Q: The target is an IrrE N-terminal-like domain-containing protein from Bacillales.

Target sequence: MKKESLDLVVRELLERSGSLVDIKLESHFPGNRIAGGKYSMGTHTVTLYMEEIKNQCLQLFSSAERFLDYFTVVFAHELGHAEDQELEELANYLDTCLTEQERCLTALKIEENAWAFAEKLLPDMDKVFMQKIIYHSLKPYREQLQMEPA

Starting minibinder: MSFSKNDDDDIPNDSDKMFALGMKKLLFEKYKKSTDPKEKEELKKYALKIYEQYKDDPIYLKKANKEFEELFLNQ

Folding the sequences together gives this model.
């Protein structure tokens, strides 16, 4: 699993999506954050963190053998943010004075948009594999929305 | 699985915090079920990394931070 395999995935997904984002591949995220990928609106850049992606794959699937597939799914999700025509509007709405429920609904919408894009981008991806990732990604939002403020 | 209006790697956004919450819950469940001391130590290390990053979060990780403290720090 060398840099050449990652570069092929990056080129393929950029071509397939038509995205013009800048790409950064980093070994790990500085500090204690565990994010595997990030989209930065201000610089139109997707950054992927290899050690965090590996650790997430290991914890979700009890093995890192699907690392390249997991990388591909994470990258497709970040491309979903980069190509989301609603993202700027939704992100600006998060900066307004919102209830916790309104904020959670808006953040969930942002993530659902990215996952919908990723699913369309990856029609040949193992569906069970991908649905498990999506489930774990969205579960904290959905659980919070089922809790009512006191 | 996050986005950012600014390219500031030291300030987590909401999606980073929500993903961390989900991972912490997964790690707690695996820790409780594991009978392998080496696996438990590795799970604790990863959970500690998340705790150190977000221990002062008053909103998304408050309950998970309290659970971490009860499981690992109140011995």

A: Structures and outcomes here are computed rather than measured, so every verdict on binding is a prediction from a modeled interface score.

Q: How does Ile11Gln, in a binder loop, fare?

A: It is superior by the score and becomes the template. Both side chains only graze target Arg33, but binder Ser15 gains hydrogen bonds to target Glu111 and Tyr141, and binder Ile59 meets target Glu100. A polar residue may suit this loop and help seat the following helix.

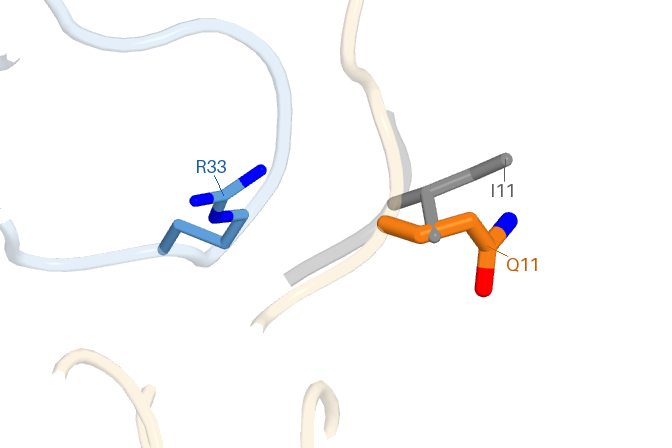
Ile11Gln near target Arg33, with the old side chain gray, the new one orange and target residues blue. Throughout, dashed lines are the polar contacts of just the one model drawn; the text counts only contacts that most of the models share.

Q: What about Lys49Arg, in the binder's second helix?

A: By the score, it is far inferior. Arginine keeps the salt bridge to target Glu52 and adds hydrogen bonds to the backbone of Asn32 and Arg33, but gives up lysine's contact with Ile34. Binder Ser15 also loses both hydrogen bonds, so accommodating the broader side chain may disturb the fit.

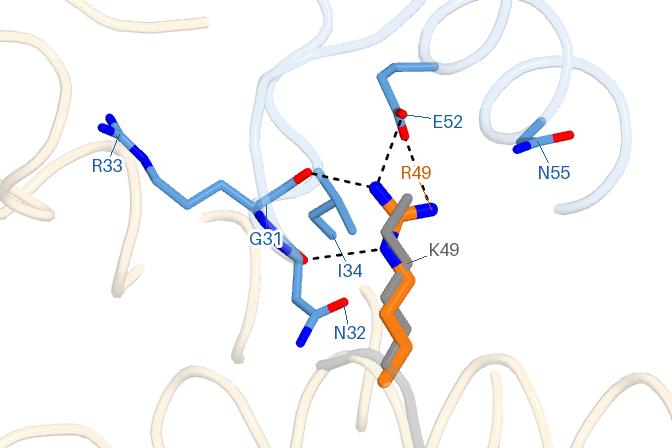
Lys49Arg with target Asn32, Arg33, Ile34 and Glu52.

Q: And Ser2Phe, in the binder's strand?

A: That design is inferior to the template. Backbone pairing with target Gly37 and Tyr39 survives, and the ring adds contacts with Phe29 and Ala35, but a backbone hydrogen bond to Glu78 disappears. A small residue probably lets the strand sit better.

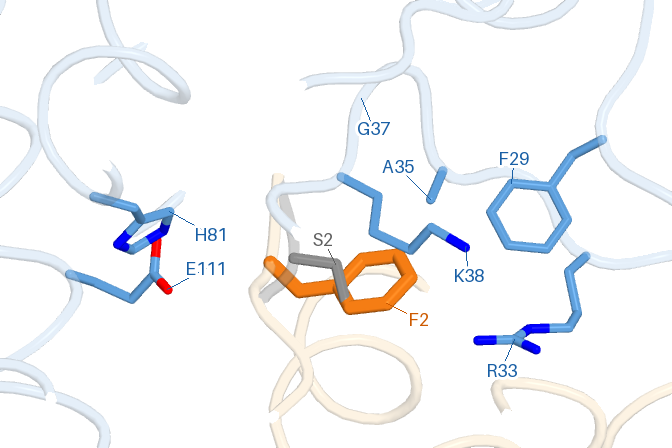
Ser2Phe with target Phe29, Ala35, Gly37 and Lys38.

Q: What does Asp14Ser do in the binder's first helix?

A: It scores as far inferior. Aspartate forms a salt bridge with target Arg103, whereas the short, neutral serine makes no lasting contact. Binder Ser15 and Ile59 lose their contacts too, suggesting that the charge pair anchors this region.

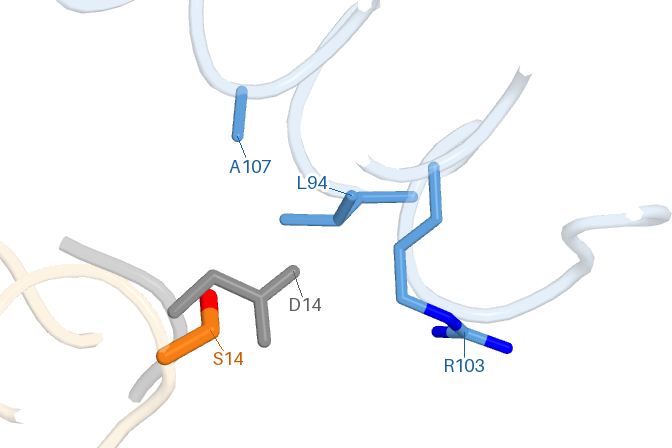
Asp14Ser with target Arg103 and Ala107.

Q: How does Met18Phe compare, one turn along?

A: The score rates it inferior. Like methionine, the ring lies against target Pro140, Tyr141 and Gln144, and it also reaches Cys104. However, binder Ser15 loses its bond to Tyr141. Flexible methionine may fit this surface with less disruption.

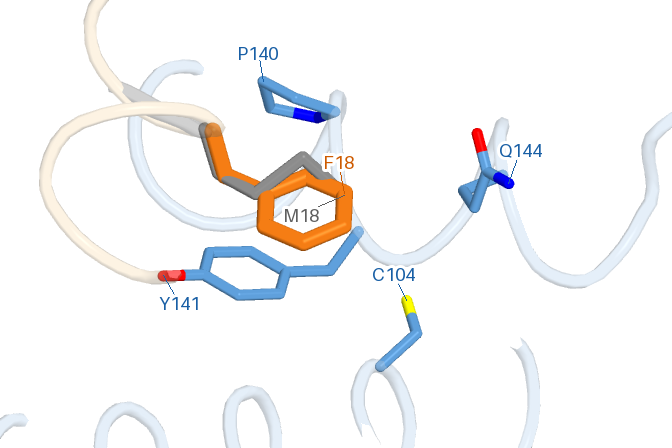
Met18Phe with target Cys104, Pro140, Tyr141 and Gln144.

Q: What happens with Asp14Trp?

A: The result is far inferior. Tryptophan rests on target Ala107 and Tyr141 but cannot replace the salt bridge to Arg103, and binder Ser15 loses both bonds. Since small and large neutral residues both fare poorly, the negative charge probably matters.

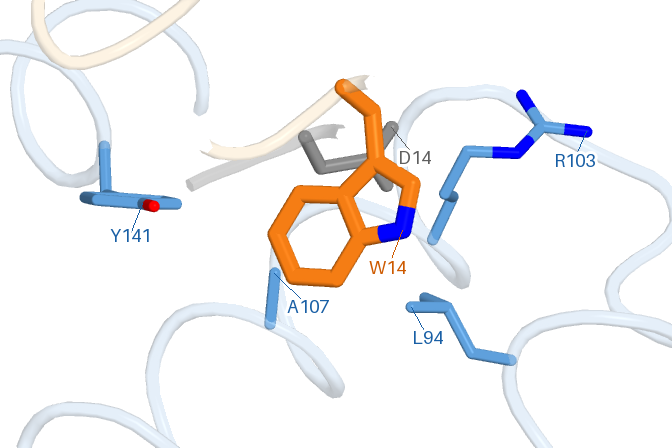
Asp14Trp with target Arg103, Ala107 and Tyr141.

Q: And Ile50His, in the binder's second helix?

A: This mutation is far inferior by the score. Histidine still touches target Ile34, but binder Phe19 no longer does, and binder Ser15 loses target Glu111. A polar ring likely unsettles the hydrophobic cluster around Ile34.

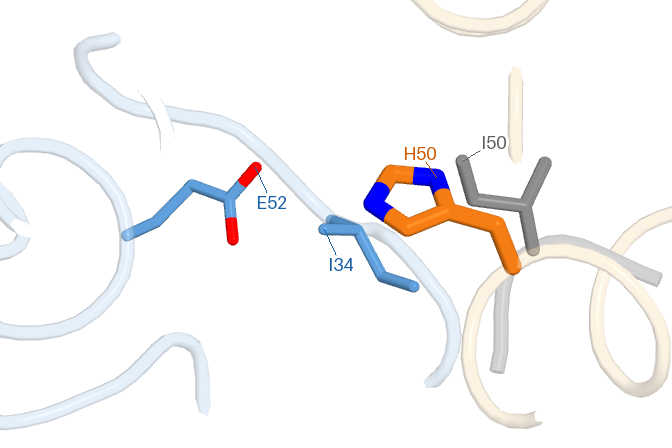
Ile50His with target Ile34 and Glu52.

Q: Where does Leu26Met, in the binder's first helix, stand?

A: Against the template, it is far inferior. Both residues contact target Gln59, Leu60 and His136, yet binder Ser15 loses its bonds and binder Met18 leaves target Gln144. Branched leucine may hold the helix more firmly, though the local contacts show no difference.

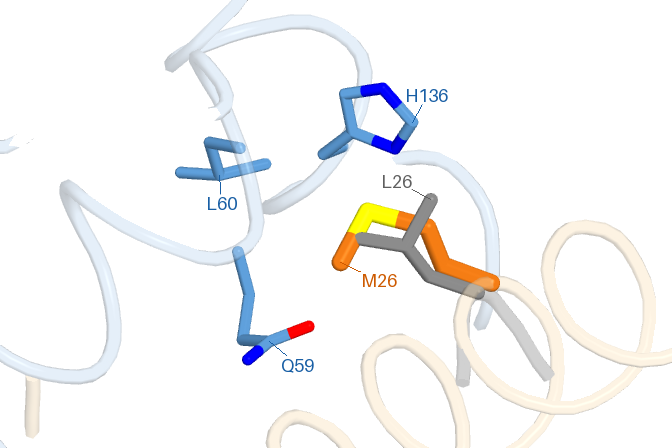
Leu26Met with target Gln59, Leu60 and His136.

Q: What comes of Phe19Lys, in the same helix?

A: It is far inferior by the score. Phenylalanine sits against target Ile34 and Gln56; with lysine, the complex cannot be modeled reliably, so its contacts are unknown. Putting a charge into a hydrophobic cluster is a plausible cause.

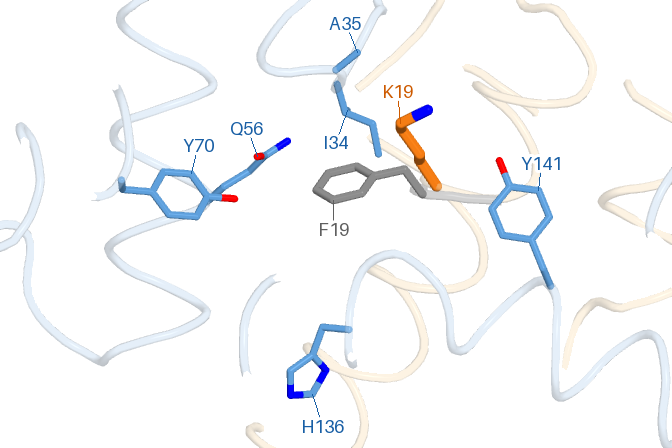
Phe19Lys with target Ile34 and Gln56.

Q: How about Lys24Leu, also in that helix?

A: The score finds it superior, and it joins Gln11 in the template. Neither residue touches the target consistently, so contacts do not explain the gain. Leucine might stabilize the binder's own fold.

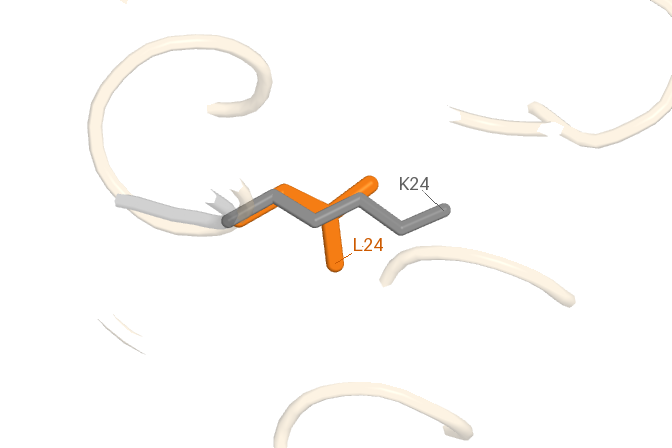
Lys24Leu, with no target residue near enough to draw.

Q: What does Lys49Arg do on this template?

A: It comes out inferior. Arginine again keeps target Glu52 and trades Ile34 for backbone hydrogen bonds, while binder Met1 loses its backbone bond to target Gly37. Extra hydrogen bonds apparently do not compensate for lysine's fit.

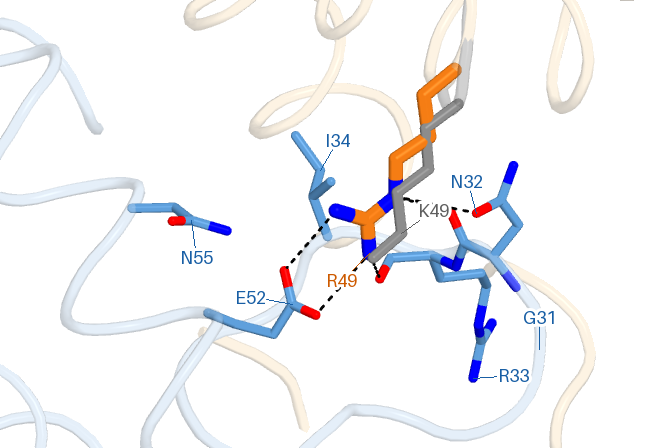
Lys49Arg on the updated template, with target Asn32, Arg33, Ile34 and Glu52.

Q: And Lys25Arg, in the binder's first helix?

A: By the score, this design is inferior. The salt bridge to target Glu143 persists, but binder Leu21 loses target Pro140, and binder Tyr46 loses target Ile34. The charge is the same, so the bulkier tip may be shifting the helices.

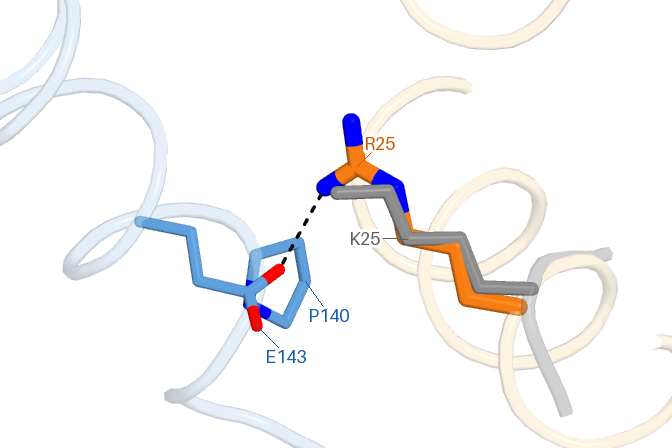
Lys25Arg with target Pro140 and Glu143.

Q: How does nearby Leu27Phe fare?

A: It proves far inferior. Phenylalanine retains leucine's contact with target Gln59, but binder Met23 and Leu26 both lose theirs, and Met23 also leaves target Gln56. The larger ring seems to crowd its neighbors off the surface.

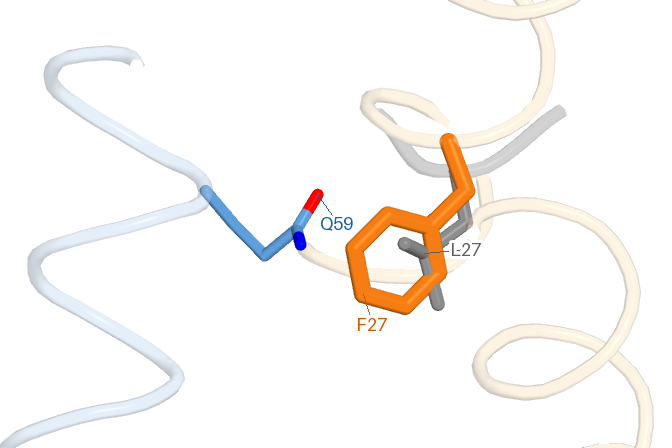
Leu27Phe with target Gln59.

Q: What about Tyr60Thr, in a binder loop?

A: The score marks it far inferior. Tyrosine only brushes target Arg103, and threonine has no persistent contact, which hardly explains so large a drop. Binder Ser2, Leu21 and Lys49 each lose a contact, so the ring may support the binder's shape.

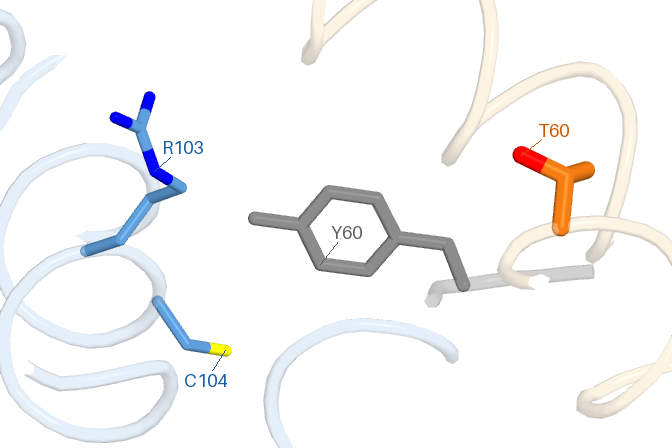
Tyr60Thr with target Arg103 and Cys104.

Q: And Phe3Tyr, in the binder's strand?

A: This one is superior by the score and is carried into the template. The ring keeps its contacts with target Tyr39, His81, Leu87 and Ile110. Although binder Met1 loses its bond to target Gly37, binder Asp10 gains a salt bridge with target Lys38, and binder Asp14 meets target Ala107. The hydroxyl shows no hydrogen bond to the target, so the benefit may be indirect.

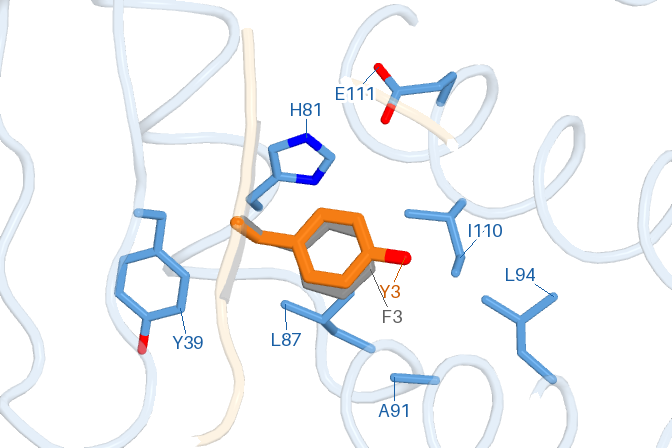
Phe3Tyr with target Tyr39, His81, Leu87 and Ile110.

Q: How does Leu26Met compare with Tyr3 in place?

A: It scores as inferior. Methionine preserves the contacts with target Gln59 and Leu60, while binder Asp10 stops resting against target Lys38. The contacts explain little, but both templates favor leucine.

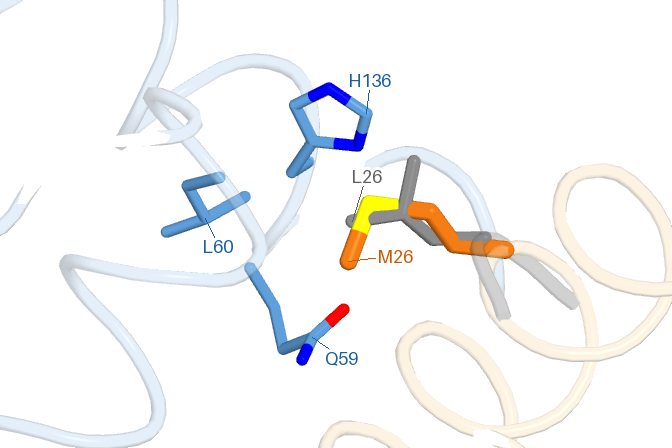
Leu26Met on the updated template, with target Gln59, Leu60 and His136.

Q: What does Lys30Gln do, further along that helix?

A: It makes the design far inferior. Lysine hydrogen-bonds to both the backbone and side chain of target Gln59, whereas glutamine keeps only the backbone bond. Binder Asp10 and Pro12 also lose contacts with target Arg33. Lysine's reach and charge probably help secure the helix.

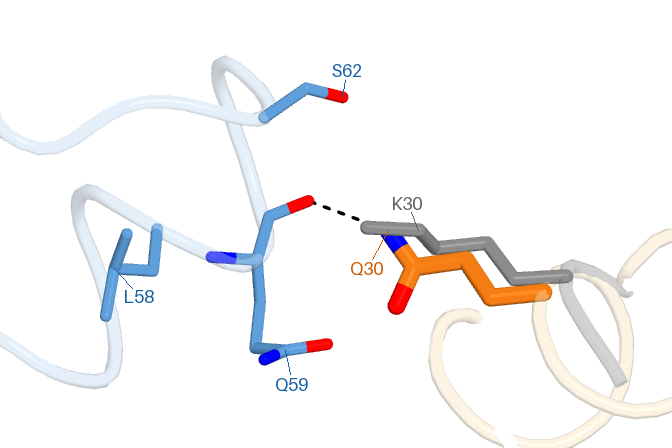
Lys30Gln with target Leu58, Gln59 and Ser62.

Q: And Ser15Lys, near the start of that helix?

A: By the score, it is far inferior. Serine's hydrogen bond to target Glu111 goes, and lysine lies against Ala107 and Ile110 without forming a salt bridge. Binder Asp10 loses its salt bridges to target Arg33 and Lys38. The site seems too tight for a long side chain.

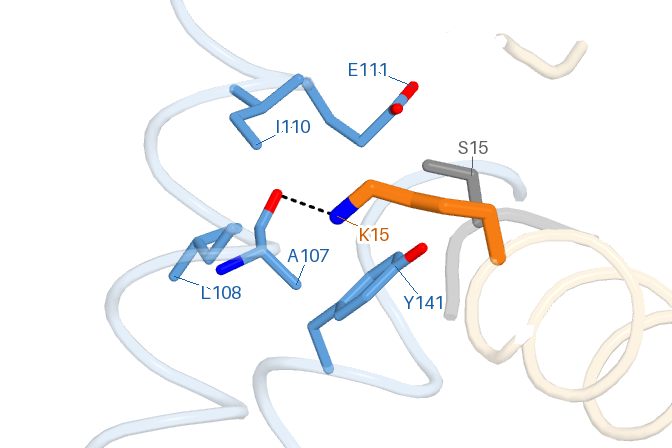
Ser15Lys with target Ala107, Ile110 and Glu111.

Q: Which design is best overall?

A: The one combining Ile11Gln, Lys24Leu and Phe3Tyr. It is far superior to the start by the score, and its interface is predicted with confidence.

Its sequence: MSYSKNDDDDQPNDSDKMFALGMLKLLFEKYKKSTDPKEKEELKKYALKIYEQYKDDPIYLKKANKEFEELFLNQ

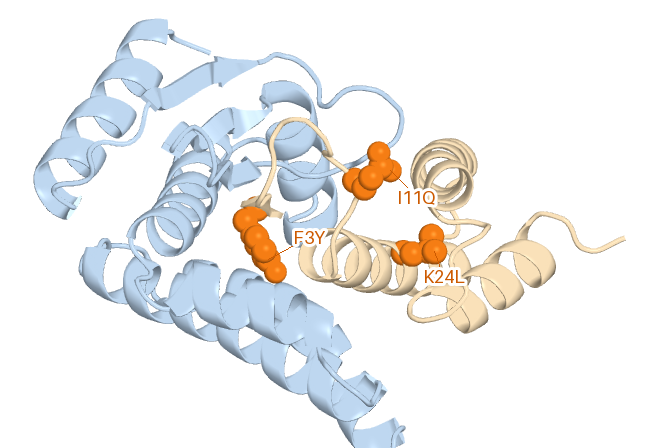
The final complex, with the target pale blue, the binder pale orange and side chains that differ from the start as orange spheres.

Q: What does this target want from a binder?

A: The predictions favor a short strand paired with target Gly37, Tyr39 and Met41, carrying a small residue at binder position 2 and an aromatic one, preferably tyrosine, at 3. They favor hydrophobic binder residues Phe19, Met23 and Ile50 around target Ile34, Leu26 and Leu27 against target Gln59, and flexible Met18 against target Pro140 and Tyr141.

Among polar contacts, they favor binder Asp14 facing target Arg103, small Ser15 facing Glu111, and lysines at binder positions 25, 30 and 49 facing target Glu143, Gln59 and Glu52. Binder Gln11, Leu24 and Tyr60 are preferred despite little or no direct contact.

They disfavor polar or charged residues in the hydrophobic cluster, removing the charge at 14 or 30, extra bulk at 2, 15, 18 or 27, methionine at 26, and arginine at 25 or 49. A new local contact often comes with losses elsewhere, so a mutation is best judged across the whole interface.